Side-chain changes in an antibody Fv designed against a tRNA-binding protein

The target is a tRNA-binding protein from the Terrabacteria group: MGATSEDFQRLDIRVGKIVEVGELAQARKPSYRLTIDFGPLGRRRSVAAAKTNYGRDDLLNRQVVCVFNLPPRRVAGVLSEVLVLAATEADGTLRLLRPDTEAELGSQIT

The starting Fv, with VH and VL each numbered sequentially, is: VH: QVQLVQSGAEVKKPGASVKVSCKAFGYTFIDYIMHWVRQAPGQGLEWVGWINAKLGVTNYAQKFQGRVTMTRDTSISTAYMELSRLRSDDTAVYYCARIDIYNAALDIWGQGTMVTVSS VL: DIQMTQSPSSVSASVGDRVTIACRASESIVYSLNWYQQRPGKAPQLLIYAAKYLESGVPSRFSGSGSGTDFTLTINSLQPEDFATYYCQQKKDSKLTFGGGTKLEIK

All structures and effects described here are computed predictions, and none has been measured in an experiment.

For binding to the target, VL K52D is predicted to be highly beneficial. VL Lys52, in CDR-L2, forms a salt bridge with target Glu23 but also lies close to the positive charge of target Lys51. The aspartate makes no steady contact in this model, while VH Tyr102 gains a backbone hydrogen bond to target Thr52. Relief of the repulsion probably outweighs the lost salt bridge. This mutant becomes the template, the design on which further changes are made.

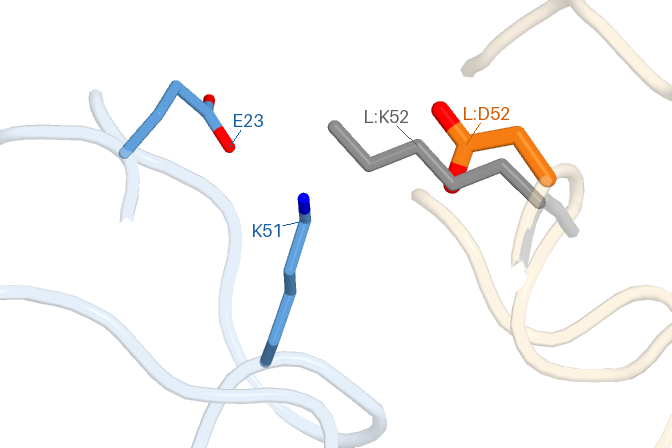
VL K52D, with the old side chain in gray, the new one in orange, and target Glu23 and Lys51 in blue. Only one of the repeated predictions is pictured each time, with dashes for its possible hydrogen bonds; some don't hold up in repeat predictions, and the text doesn't count them.

VL Y53V yields a binder expected to grip the target far less firmly than the template. The CDR-L2 tyrosine rests against target Pro30, whereas valine only grazes target Lys51. VH Asn103 picks up contact with the proline, but VH Tyr102 loses its bond to target Thr52. Aromatic rings pack well against proline, and a short, branched side chain seems a poor substitute. The tyrosine stays.

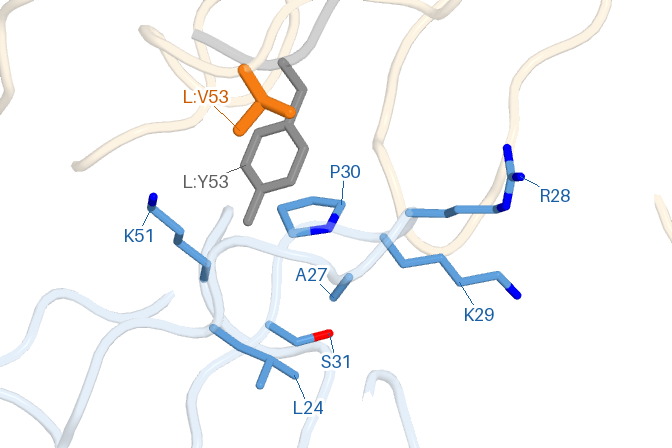
VL Y53V beside target Ala27, Pro30, Ser31 and Lys51.

Taken together, VH N52L and VL A50L appear in the model to disfavor binding strongly. In the template, VH Asn52 of CDR-H2 hydrogen-bonds to the backbone of target Ala90, and VL Ala50 of CDR-L2 sits against target Pro30. The mutant cannot be placed reliably on the target, so its contacts are unknown. A lost hydrogen bond, crowding at the proline or both could be responsible, and neither change is kept.

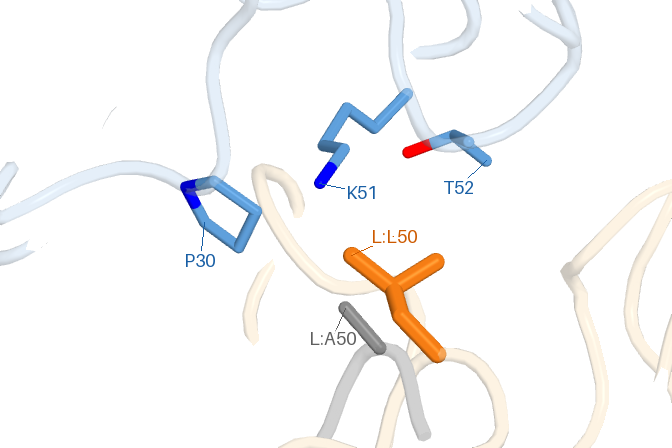
VL A50L with target Pro30, Lys51 and Thr52.

For predicted binding, VL Y53A is harmful and is set aside. Alanine gives up the packing on target Pro30 and finds no lasting partner, and VH Tyr102 and Ala104 lose contacts with target Thr52. Gains elsewhere, including a salt bridge from VL Asp52 to target Lys51, do not compensate. Since alanine costs less than valine did, branching near the backbone may add to the penalty of losing the ring.

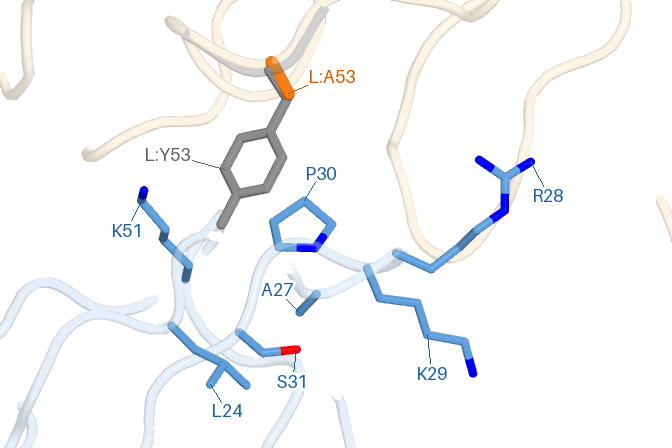
VL Y53A near target Ala27, Pro30, Ser31 and Lys51.

VH Y102R gives a binder computed to hold the target less firmly than the template. This CDR-H3 tyrosine touches target Lys29, Ala49 and Leu94, and its backbone bonds to target Thr52. Arginine retains only the lysine contact. Trading nonpolar packing for a positive charge beside another positive charge is a plausible cause, despite a new salt bridge between VL Asp93 and target Arg95. The template stands.

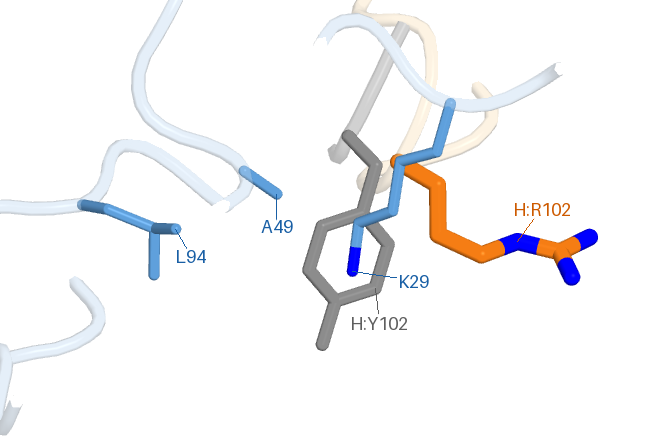
VH Y102R with target Lys29, Ala49 and Leu94.

As a pair, VH D100E and VL Y49I appear to disfavor modelled binding. VH Asp100 in CDR-H3 has no steady partner, and the longer glutamate scarcely reaches target Lys29. VL Tyr49, a framework residue, lies against target Pro30 and hydrogen-bonds to the backbone of target Arg28. Isoleucine preserves the packing but has no hydroxyl for the bond. That loss may explain the result, although the two effects cannot be separated. Both changes are dropped.

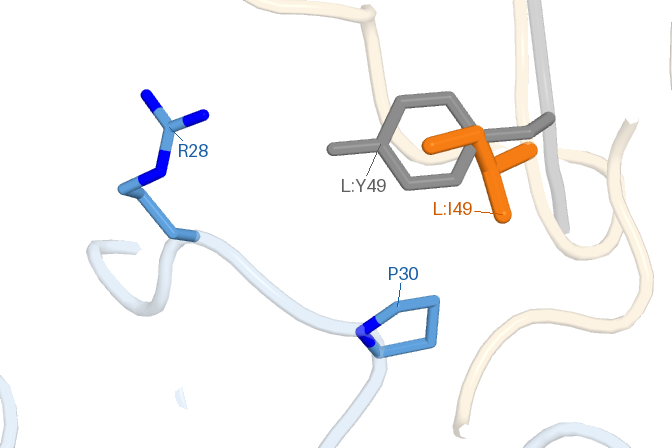
VL Y49I beside target Arg28 and Pro30.

For binding to the target, VL Y31H is computed to be beneficial. The CDR-L1 tyrosine simply leans on target Lys51. Histidine contacts both target Lys51 and Thr52, hydrogen-bonds to the backbone of the first, and pairs backbone to backbone with the second. VL Val30 also settles against target Asn53 and Tyr54, and VL Tyr53 gains a bond to the backbone of target Ser31. The smaller polar ring seems to let the loops fit more closely, and it enters the template.

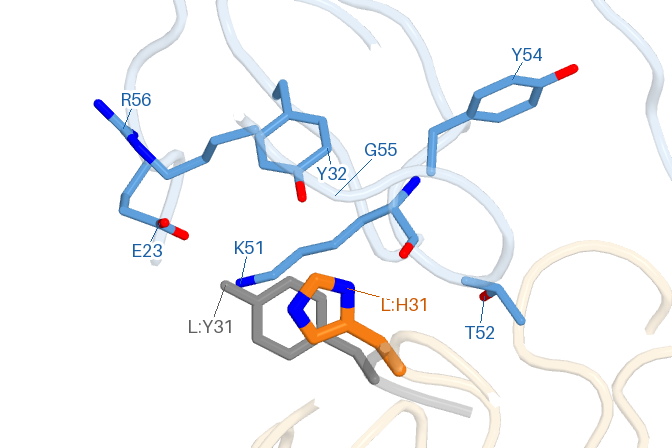
VL Y31H among target Lys51, Thr52, Tyr54 and Gly55.

Combining VH V57W with VL S32T yields a binder predicted to grip less firmly than the template. In CDR-H2, tryptophan covers target Ala90 as valine did, with no new partner for its bulk. In CDR-L1, threonine exchanges the serine's hydrogen bond to the backbone of target Thr52 for simple packing, and VL Tyr53 loses its bond to target Ser31. The added methyl group may misalign the hydroxyl, but the tryptophan could also contribute. Neither is retained.

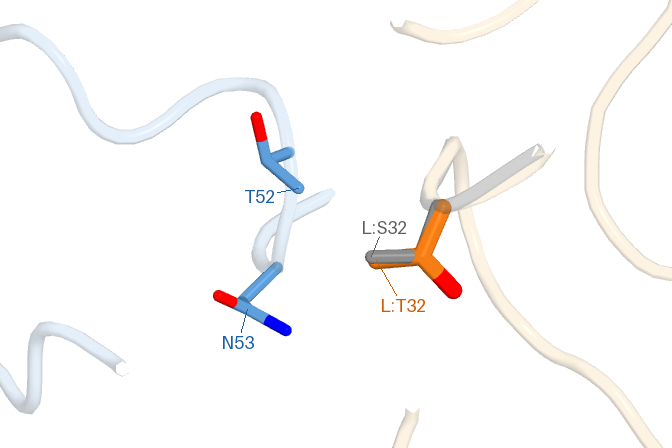
VL S32T with target Thr52 and Asn53.

Made together, VL Y53T and VL S94I appear to weaken predicted binding greatly, and both are discarded. VL Tyr53 spans target Pro30 and Lys51 and bonds to the backbone of target Ser31, while threonine merely brushes target Ala27. In CDR-L3, VL Ile94 preserves the serine's packing and backbone hydrogen bond with target Asp91. The earlier single changes at VL position 53 point to the missing ring, though a cost from isoleucine cannot be excluded.

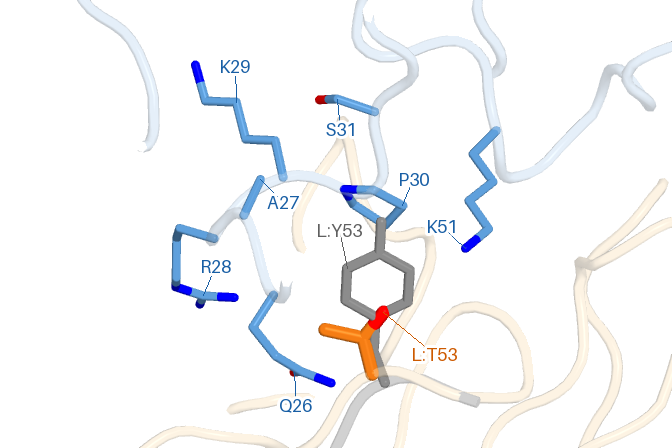
VL Y53T near target Ala27, Pro30, Ser31 and Lys51.

For modelled binding, VH I101V is essentially inconsequential. The CDR-H3 isoleucine lies on target Gly92, and valine meets both that residue and target Leu94. Either branched nonpolar side chain seems able to cover this patch, and the template keeps isoleucine.

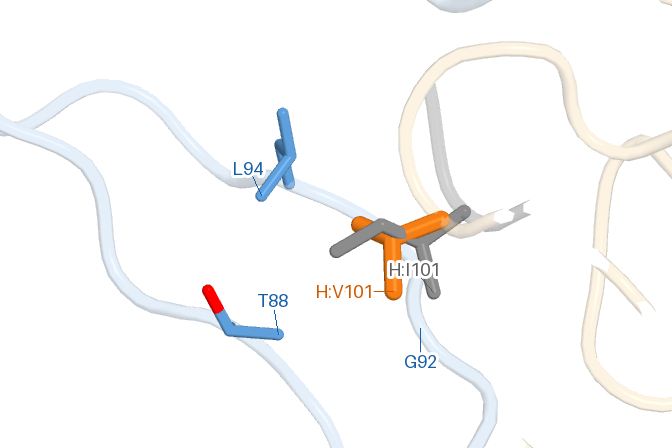
VH I101V with target Thr88, Gly92 and Leu94.

VL S32L produces a binder expected to hold the target much less firmly than the template. Leucine presses against target Thr52 but cannot make the serine's hydrogen bond to its backbone. The disturbance spreads: VH Tyr102 loses contacts with target Thr52 and Leu94, and VL Val30 parts from target Asn53. Along with the threonine mutant, this suggests a tight site suited to a small polar side chain. Serine remains.

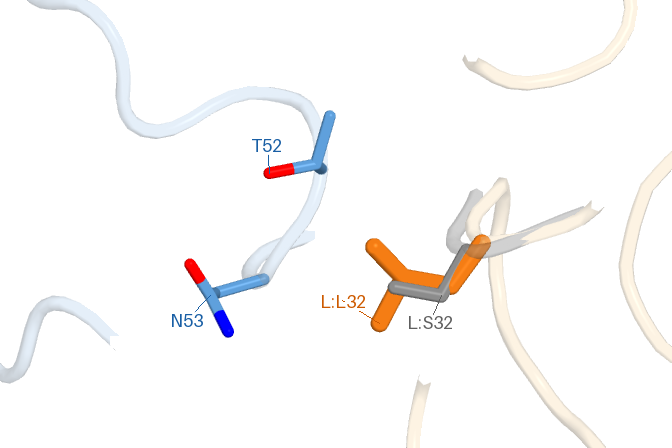
VL S32L beside target Thr52 and Asn53.

In combination, VH N103D and VL D93S appear to disfavor binding in the model. VH Asn103 of CDR-H3 rests on target Pro30, whereas aspartate only skims target Arg28, Lys29 and Pro30. In CDR-L3, serine forfeits the salt bridge from VL Asp93 to target Arg95 and makes only marginal contact with target Asp91. That target aspartate also loses packing from VL Lys91 and a backbone bond from VL Ser94. Either change could account for the decline, and neither goes forward.

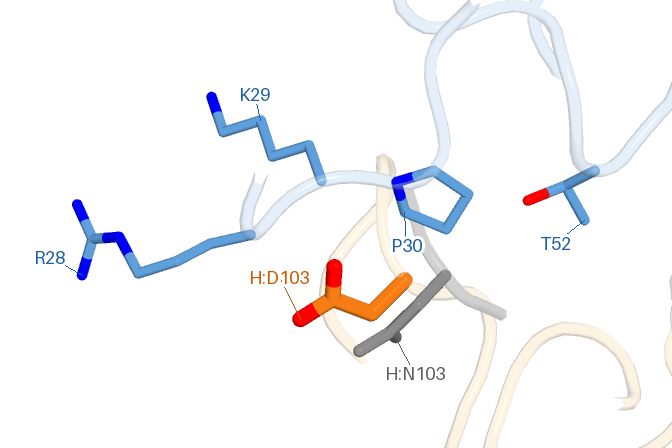
VH N103D with target Arg28, Lys29, Pro30 and Thr52.

For binding to the target, VH Y102G with VH A104S is predicted to be beneficial. Glycine surrenders the tyrosine's packing but keeps the backbone bond to target Thr52 and adds one to the backbone of target Gly92. VH Ser104, like the alanine, hardly meets target Thr52. Nearby, VH Asp100 gains a salt bridge and VH Ile101 a backbone bond, both with target Lys29, although VL Tyr49 and Lys91 each lose a hydrogen bond. Glycine may let CDR-H3 settle closer in a way that bulky arginine could not, but the gain belongs to the pair, and both join the template.

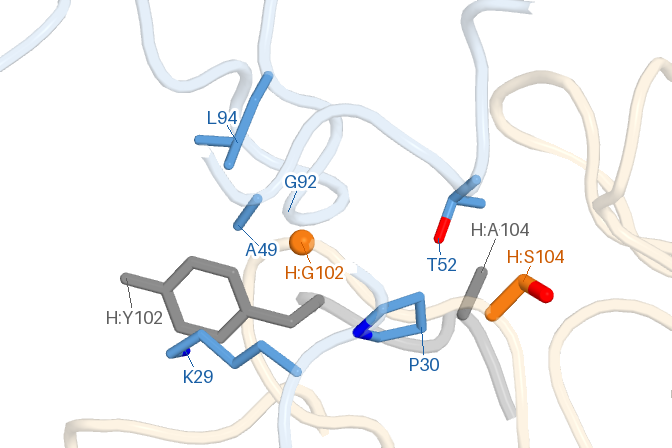
VH Y102G and A104S among target Lys29, Thr52, Gly92 and Leu94.

VH N103V yields a binder computed to grip about as firmly as the template. Packing shifts from target Pro30 to target Arg28. VL Tyr49 also engages that arginine, and VL Ser32 bonds to target Asn53, but CDR-H3 loses polar contacts with target Lys29 and Thr52. The gains and losses apparently cancel, and asparagine is kept.

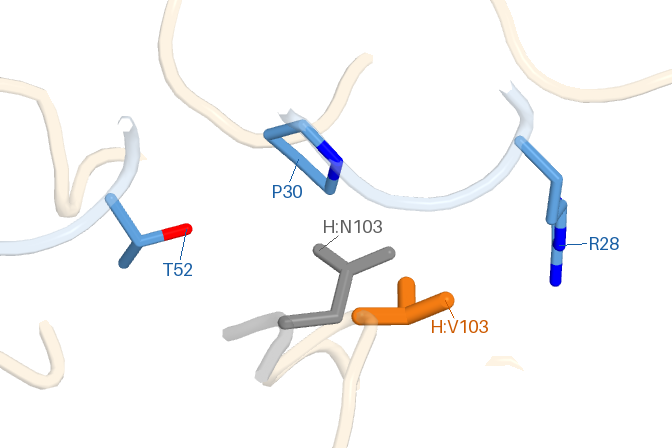
VH N103V near target Arg28, Pro30 and Thr52.

Taken together, VH I99Q and VL S94G appear to favor predicted binding. VH Ile99 in CDR-H3 has no persistent target contact, whereas glutamine hydrogen-bonds to the backbone of target Asp91. VL Gly94 keeps its main-chain bond to the same residue, which requires no side chain. VL Lys91 regains its bond to that aspartate's backbone, and VL Ser32 pairs with the backbone of target Thr52. These additions seem to outweigh lost links from CDR-L3 to target Asn53 and Arg95. Neither change can be credited alone, and both are carried forward.

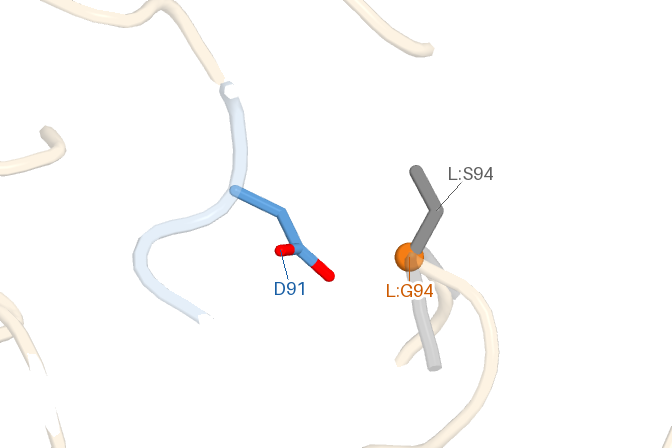
VL S94G beside target Asp91.

For binding to the target, VL L54R is expected to be of little consequence. Neither leucine nor arginine at this CDR-L2 position maintains a target contact, which probably explains why the added charge is tolerated. The template is unchanged.

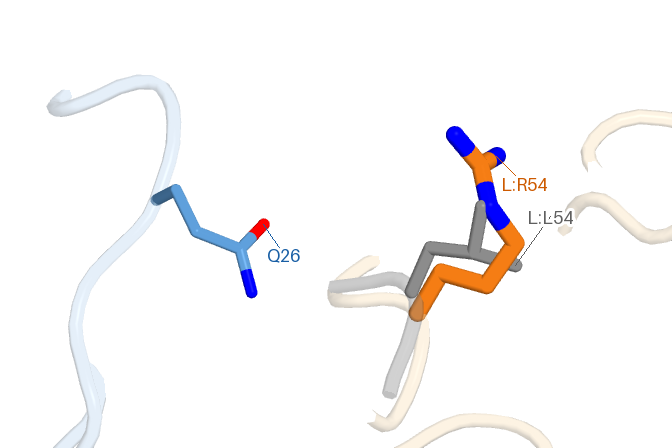
VL L54R with target Gln26.

The best design of the series carries VH I99Q, Y102G and A104S with VL Y31H, K52D and S94G, and is predicted to bind far better than the starting Fv: VH: QVQLVQSGAEVKKPGASVKVSCKAFGYTFIDYIMHWVRQAPGQGLEWVGWINAKLGVTNYAQKFQGRVTMTRDTSISTAYMELSRLRSDDTAVYYCARQDIGNSALDIWGQGTMVTVSS VL: DIQMTQSPSSVSASVGDRVTIACRASESIVHSLNWYQQRPGKAPQLLIYAADYLESGVPSRFSGSGSGTDFTLTINSLQPEDFATYYCQQKKDGKLTFGGGTKLEIK

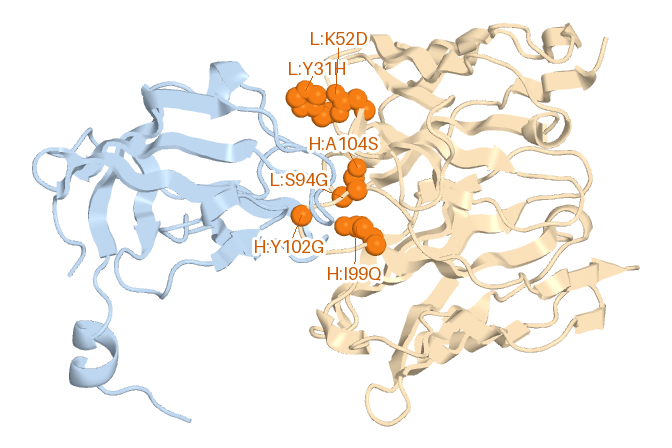
The whole final complex, with the target in pale blue, the binder in pale orange and the side chains that differ from the start as orange spheres.

The predictions favor a binder that covers target Pro30 and makes hydrogen bonds to the backbone of the target's loops. At the proline, the clearest preference is for tyrosine at VL position 53, supported by VL Tyr49, VL Ala50 and VH Asn103. Around target Lys51 and Thr52, the models prefer histidine at VL 31, a small serine at VL 32 and aspartate at VL 52, which forms a salt bridge with that lysine in the final complex.

Target Ala90 and Asp91 provide the other anchor. VH Ile33, Trp50, Leu55 and Val57 supply the packing, while VH Asn52, VH Gln99, the positively charged VL Lys91 and the backbone of VL Gly94 supply polar partners. In CDR-H3, VH Gly102 is favored in company with VH Ser104, alongside an acidic VH Asp100 facing target Lys29 and a branched nonpolar residue at VH 101.

The predictions argue against short side chains at VL 53, added bulk at VL 32, and positive charge beside the target's lysines at VL 52 or VH 102. Less certainly, because the evidence comes from paired changes, they also discourage replacing the hydrogen-bonding side chains of VH Asn52 and VL Tyr49 with purely nonpolar ones.